Interviewer: The target is UDP-3-O-[3-hydroxymyristoyl] N-acetylglucosamine deacetylase from Caulobacteraceae.

Target sequence: MDGDKRATLTPASQFEVAFEISFASAAIGRQRVDLVMDDQAFRDELADCRTFGFLHEVEALRAMGLARGGSMDNAVVIEGDRILNPEGLRRPDEFVRHKALDAIGDLFVLGAPVLGRFEGVLAGHGVNNALVRALMAAPHAWRYRAFVEELAEAV

Starting nanobody, numbered sequentially: QVQLVESGGGSVQAGGSLRLSCAASGSTFSIVAMGWFRQAPGKEREGVAALLRSSGSTYYADSVKGRFTVSLDNAKNTVYLQMNSLKPEDTALYYCAAFEYKPGPGGSEPVGEYWGQGTQVTVSA

Backbone model:
Amino acid sequence: MDGDKRATLTPASQFEVAFEISFASAAIGRQRVDLVMDDQAFRDELADCRTFGFLHEVEALRAMGLARGGSMDNAVVIEGDRILNPEGLRRPDEFVRHKALDAIGDLFVLGAPVLGRFEGVLAGHGVNNALVRALMAAPHAWRYRAFVEELAEAV
Amino acid sequence: QVQLVESGGGSVQAGGSLRLSCAASGSTFSIVAMGWFRQAPGKEREGVAALLRSSGSTYYADSVKGRFTVSLDNAKNTVYLQMNSLKPEDTALYYCAAFEYKPGPGGSEPVGEYWGQGTQVTVSA
């Protein structure tokens, strides 16, 4: 059962990232992660989590010439319910962790560190970018703080 | 049959932003990947960004990584390219592309590829 895609950012005193995915493939299934983010957590929990794709999609990307020598060289490739990489996963929940990594990258467009809680459900770059655009269009919903760390706060 | 219509091109100063759109219509069920390519005068066409439809995973050329973001609105069958921090070397004719694959014995087999007419992006110094 697929759920609605969504992304939200709510006020918090620290940067938190929660993400949930659900895929029909048993290789992925339902996964979720909930982390307090700082540089150490990013390195320890997210940085090694690879992008992924289904075999037919990855083959399409390679045929376009985009996958040569890039991030897809180290991608997790799934066929049906099976992970094709002989080395397997780096973590059992690598898929949702990579989605969380992507969401953090999308938030960098704000140009400052975020103090708040991001929650994503099946969110991709489209929904994440819509959230960022909404924040930029509604400066009254957050404020920029100049201290040790810069802050964006969603209402 | 799939038709692709690009929009959003134009002229901008270096450091500026543009958002390209590509609306897909027709029989899009078998489209597994969509993306953006560009061709500058006197150069070969190069891939810029692509999105894998089922996984949502994305790929970017090294020259645009961190500046460009590709995204898909499935409800509108529209792929976007958000281009930030534009440089004069980003000047090119930008094409939307969609790729149709079906399962085959050793993986997927290409069935078709569809291209838009292109939209011009010009970045002045």
């Amino acid at each position: 059962m697929d759920g609605d895609k969504r992304a939200t950012l709510t006020p918090a005193s620290q940067f938190e990232v929660a993400f949930e995915i659900s895929f029909a493939s048993a290789a992925i299934g339902r996964q979720r992660v909930d982390l307090v983010m700082d540089d150490q957590a990013f390195r320890d929990e997210l940085a090694d989590c690879r992008t992924f794709g289904f075999l037919h999609e990855v083959e399409a990307l390679r045929a376009m010439g985009l996958a040569r020598g890039g991030s897809m060289d180290n991608a997790v490739v799934i066929e049906g319910d099976r992970i094709l990489n002989p080395e397997g996963l780096r973590r059992p929940d690598e898929f949702v962790r990579h989605k969380a990594l992507d969401a953090i990258g999308d938030l960098f467009v704000l140009g400052a560190p975020v103090l708040g809680r991001f929650e994503g459900v099946l969110a991709g770059h489209g929904v994440n970018n819509a959230l960022v655009r909404a924040l930029m269009a509604a400066p009254h919903a957050w404020r920029y703080r100049a201290f040790v760390e810069e802050l964006a706060e969603a209402v | 049959q799939v038709q692709l219509v690009e929009s959003g091109g134009g002229s901008v100063q270096a450091g500026g932003s543009l958002r390209l759109s590509c609306a897909a219509s027709g029989s899009t069920f078998s489209i597994v990947a969509m993306g953006w390519f560009r061709q500058a005068p006197g150069k070969e066409r190069e891939g810029v960004a692509a999105l894998l439809r089922s996984s949502g995973s994305t790929y970017y050329a090294d020259s645009v990584k961190g500046r460009f973001t590709v995204s898909l609105d499935n409800a509108k069958n529209t792929v976007y390219l958000q281009m930030n921090s534009l440089k004069p070397e980003d000047t090119a004719l930008y094409y939307c592309a969609a790729f149709e694959y079906k399962p085959g014995p050793g993986g997927s087999e290409p069935v078709g590829e569809y291209w838009g007419q292109g939209t011009q992006v010009t970045v002045s110094a």

Designer: Every structure and outcome here comes from a prediction model, with no binding measured.

Interviewer: Step one is L52I with S108I. The binder's L52, in CDR2, rests against the target's E57 and L61, and S108, in CDR3, meets target H56. What happens?

Designer: Computed binding goes down sharply. The model cannot place the variant reliably. Isoleucine branches near the backbone and may fit poorly, but either swap could be responsible.

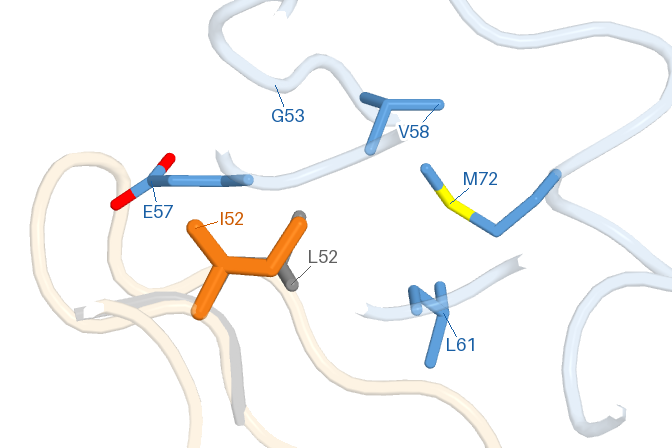
L52I overlaid on the parent pose near target E57 and L61, with the old side chain gray, the new orange and target residues blue. Throughout, dashed lines are the polar contacts of just the one model drawn; only those that persist from model to model count as bonds in the text.

Interviewer: What about S54D and Y101W? S54 touches target F54 and hydrogen-bonds through its backbone to E57, while Y101, in CDR3, touches target A60.

Designer: The calculation favors the pair, making this the parent sequence. D54 keeps those contacts and adds a hydrogen bond to target H56, against which W101 now lies. Engaging that histidine may outweigh putting a negative charge near E57.

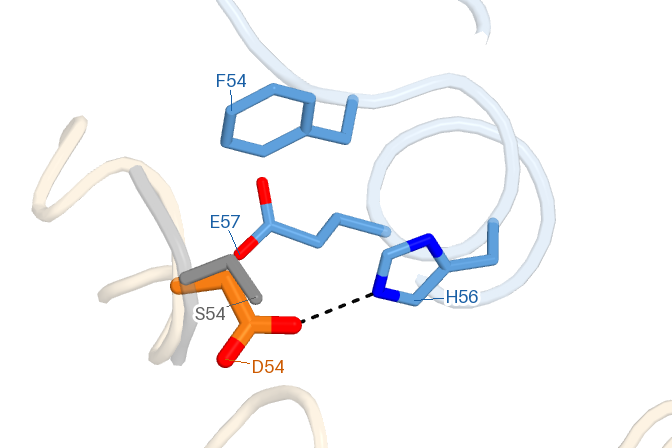
S54D beside target F54, H56 and E57.

Interviewer: Next come L51F and D54W. L51 has no lasting target contact, and D54 has that bond to H56.

Designer: This variant is much less likely to bind, by the model, and has no dependable placement. Both side chains grow, so crowding around CDR2 is plausible, as is losing the aspartate's bond.

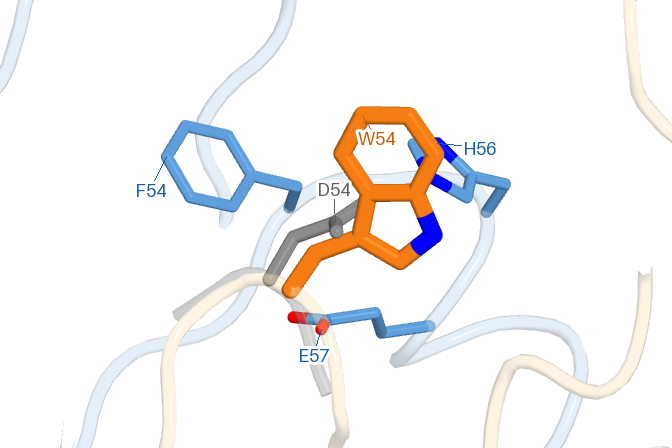
D54W with target F54, H56 and E57.

Interviewer: And G56Y with F99Q? The glycine's backbone bonds to target K99, and the binder's F99 leans on target M64.

Designer: That is expected to be a stronger binder, and becomes the parent sequence. Y56 keeps the backbone bond, lies against target K5 and F23, and hydrogen-bonds to K5. Q99 touches A60, A63 and M64 on the target helix. Both cover more surface, so they may share the gain.

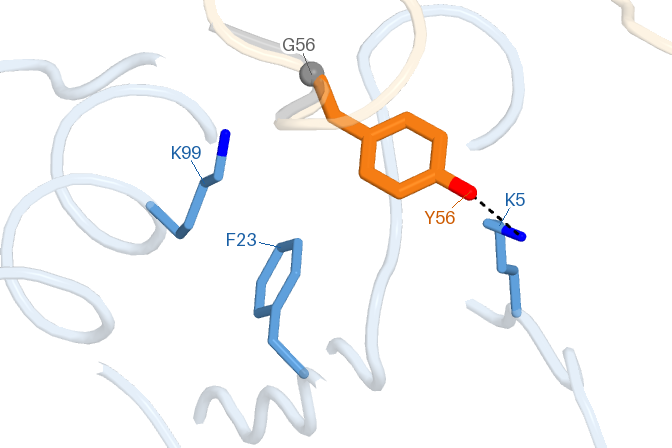
G56Y among target K5, F23 and K99.

Interviewer: Step five pairs S55R with S57N. S55 nestles against target F52 and F54 and bonds to E57 and K99. S57 bonds to K99 and the F52 backbone.

Designer: It is far inferior by the score, with no trustworthy pose. These small serines probably make their bonds in a space that suits longer side chains poorly.

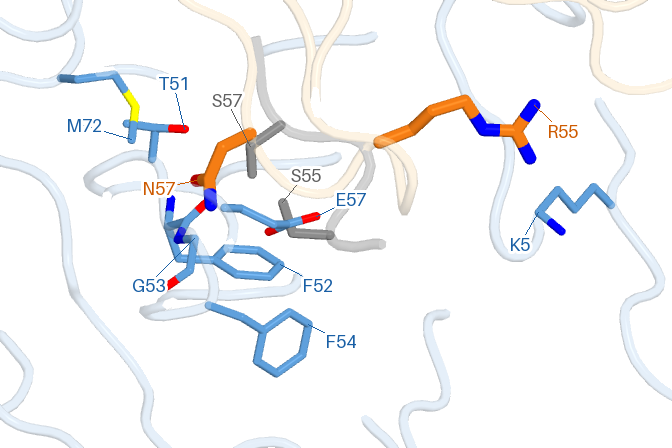
S55R and S57N overlaid on the parent pose, near target T51, F52, F54 and E57.

Interviewer: How do L52K and S108A fare? L52 still meets target E57 and L61, while S108 only grazes E59.

Designer: The calculation strongly disfavors them and settles on no clear arrangement. Lysine might pair with E57, but it also brings charge beside the nonpolar L61. I suspect that swap, though it isn't isolated.

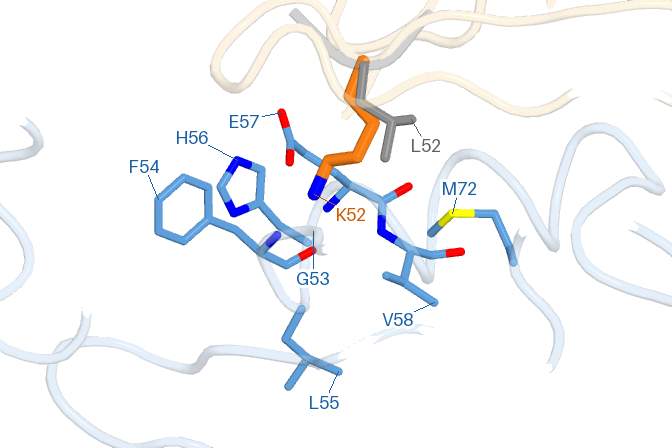
L52K overlaid on the parent pose, near target F54, E57 and V58.

Interviewer: Take S55N and Y56Q. S55 sits by target F52, F54, E57 and K99, and Y56 covers K5 and F23.

Designer: A much weaker binder is expected, and its position is uncertain. Asparagine may be too large for the serine's niche, and glutamine lacks tyrosine's broad ring.

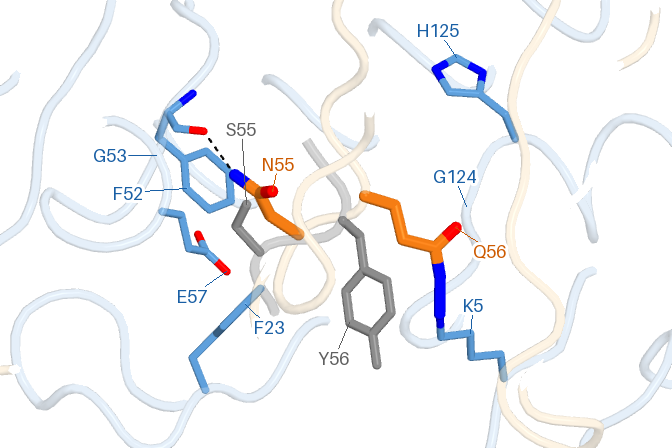
S55N and Y56Q with target K5, F23, F52 and E57.

Interviewer: Step eight combines L52I with S108Y, again replacing the leucine by target E57 and L61 and the serine near E59.

Designer: Computed binding falls a long way. I52 keeps the leucine's partners and Y108 reaches target H56, but the D54 bond to H56 and the Y56 backbone bond to K99 disappear. Subtle displacement of CDR2 may cost more than the added contacts return.

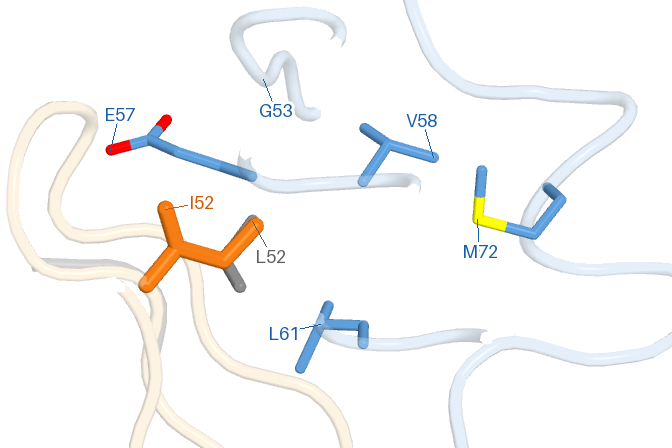
L52I beside target E57, V58, L61 and M72.

Interviewer: What of L51N and T58N? L51 makes no consistent contact, while T58 touches and hydrogen-bonds to target H125.

Designer: The result is superior by the score, so both enter the parent sequence. N51 stays off the target, and N58 does what threonine did. Elsewhere, binder Y59 gains contact with target L61 and D54 loses some with E57. These small changes don't clearly explain the gain.

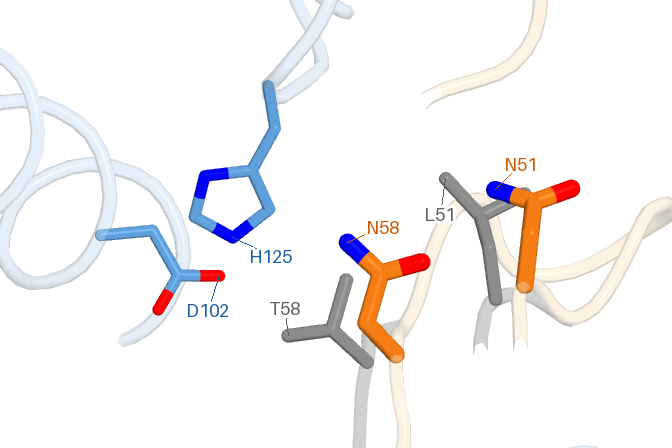
T58N and L51N, with target D102 and H125.

Interviewer: Now S57H and S108G. S57 bonds to target K99 and the F52 backbone, and S108 in this parent bonds to E59.

Designer: Binding is far less likely, by the model. H57 keeps the backbone bond and presses against target F52, H98 and K99, but no longer bonds to K99. G108 lets go of E59. The extra packing may not repay the lost hydrogen bonds.

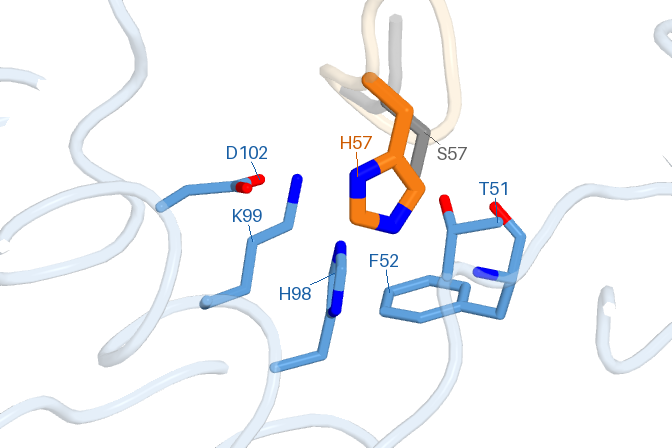
S57H among target F52, H98 and K99.

Interviewer: Step eleven is D54K with W101Y. D54 bonds to target H56 and sits near the like-charged E57, and W101 rests on H56.

Designer: Computed binding goes down. K54 removes the charge conflict and touches target F54 and E57, but makes no bond to H56. Y101 touches H56, E59 and A60 and bonds to E59, while binder Y59 loses L61. The aspartate and tryptophan together seem to suit H56 better.

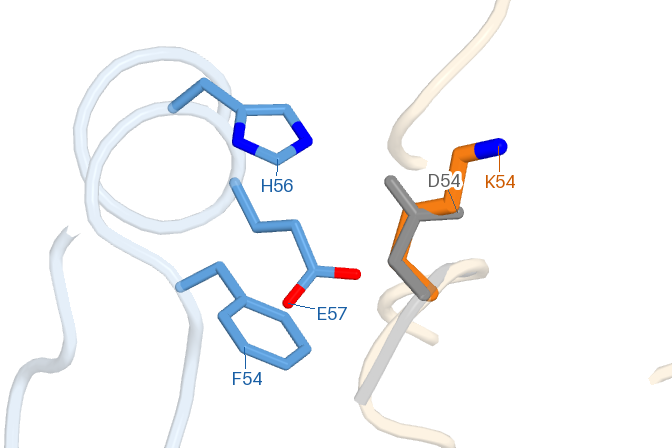
D54K next to target F54, H56 and E57.

Interviewer: And G35R with L52Y? G35, in CDR1, just brushes target M64, and L52 lies against E57 and L61.

Designer: They are heavily disfavored by the calculation, which finds no convincing complex. Both add bulk facing the target helix, where there may be little room.

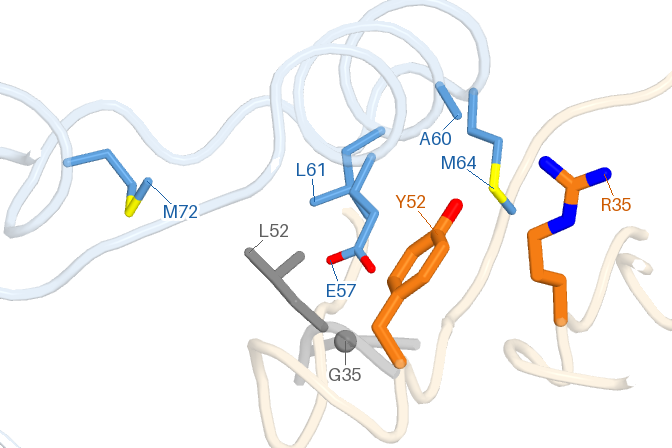
L52Y and G35R facing target E57, L61 and M64.

Interviewer: Consider S57Y and N58S. S57 bonds to target F52 and K99, and N58 to H125.

Designer: The variant is expected to be a far weaker binder, and cannot be positioned with confidence. Tyrosine probably overfills the serine's space, and S58 may reach H125 less well.

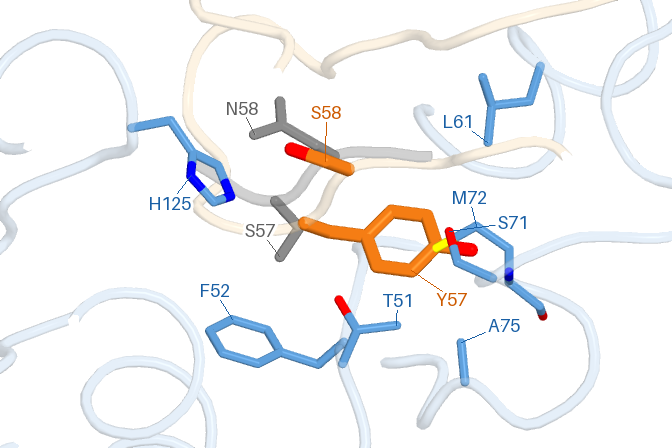
S57Y and N58S overlaid on the parent pose, near target F52 and H125.

Interviewer: What about S57R with W101Y, replacing the serine bonded to target F52 and K99 and the tryptophan on H56?

Designer: By the score it is greatly inferior. R57 bonds to target T51 and the F52 backbone but puts a positive charge near K99, while Y101 stays on H56. The binder shifts, losing F37's contact with target L66 and R53's backbone bond to E57. Bulk and repulsion at 57 could both contribute.

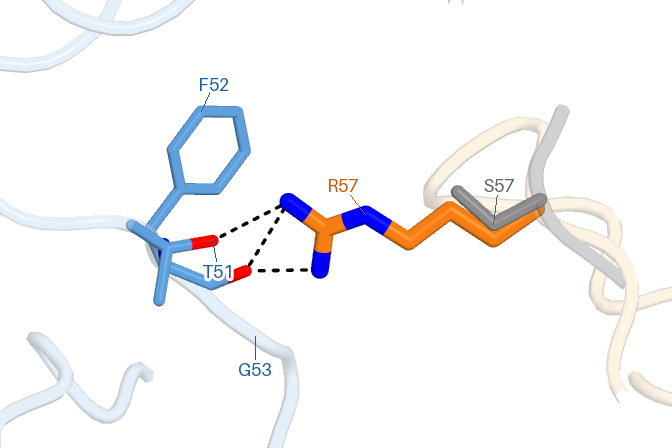
S57R with target T51, F52 and G53, the parent overlaid on the variant's pose.

Interviewer: Step fifteen is D54L and Y59R. D54 bonds to target H56, and Y59 spreads across target L61, L66, G70 and M72.

Designer: Computed binding drops steeply. L54 touches F54 and E57 without bonding to H56, R59 retains only L61, and the binder moves. That largely nonpolar patch probably prefers a ring to a charged chain.

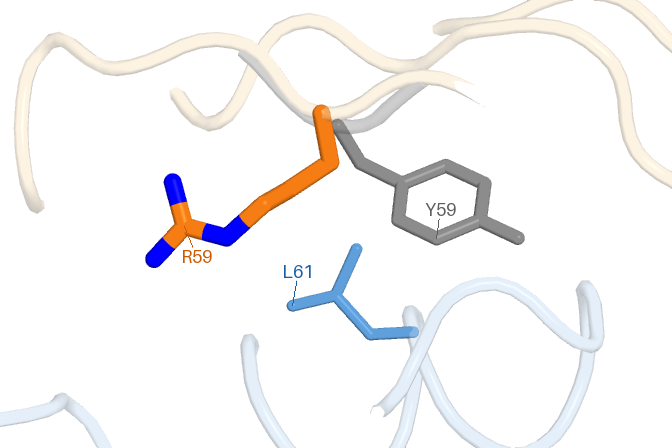
Y59R beside target L61, the parent overlaid on the variant's pose.

Interviewer: Which design comes out best overall?

Designer: The one from step nine, carrying L51N, S54D, G56Y, T58N, F99Q and Y101W. It is expected to be a much stronger binder than the start, though confidence in its interface is moderate.

Final sequence: QVQLVESGGGSVQAGGSLRLSCAASGSTFSIVAMGWFRQAPGKEREGVAANLRDSYSNYYADSVKGRFTVSLDNAKNTVYLQMNSLKPEDTALYYCAAQEWKPGPGGSEPVGEYWGQGTQVTVSA

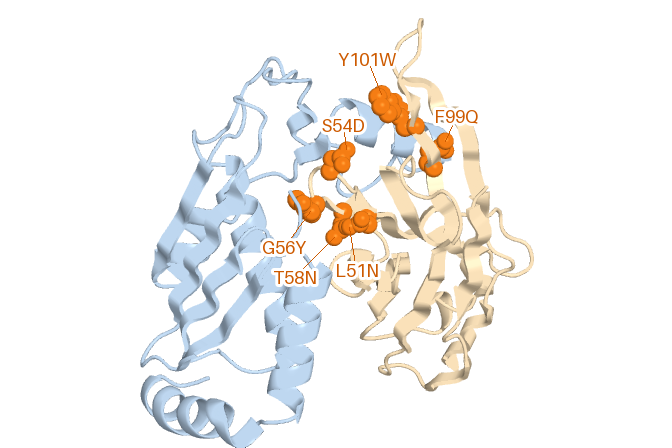
The final complex, target pale blue and binder pale orange, with side chains changed from the start as orange spheres.

Interviewer: So what does this target want from a binder?

Designer: The predictions favor an interface carried by CDR2. Keep leucine at 52 against target E57 and L61, and small serines at 55 and 57, bonding around F52, E57 and K99. Aspartate suits 54, bonding to H56, and asparagine at 58 holds H125. Tyrosines at 56 and 59 cover the K5 and F23 surface and the L61, L66 and M72 patch. Beyond CDR2, binder F37 meets target M64 and L66, Q99 lies along the helix, W101 covers H56, and S108 bonds to E59.

The predictions argue against replacing L52, enlarging either CDR2 serine, giving up the bond from 54 to H56, or putting positive charge at 57 or 59. Since every swap comes with a partner, these preferences for single positions remain inferences.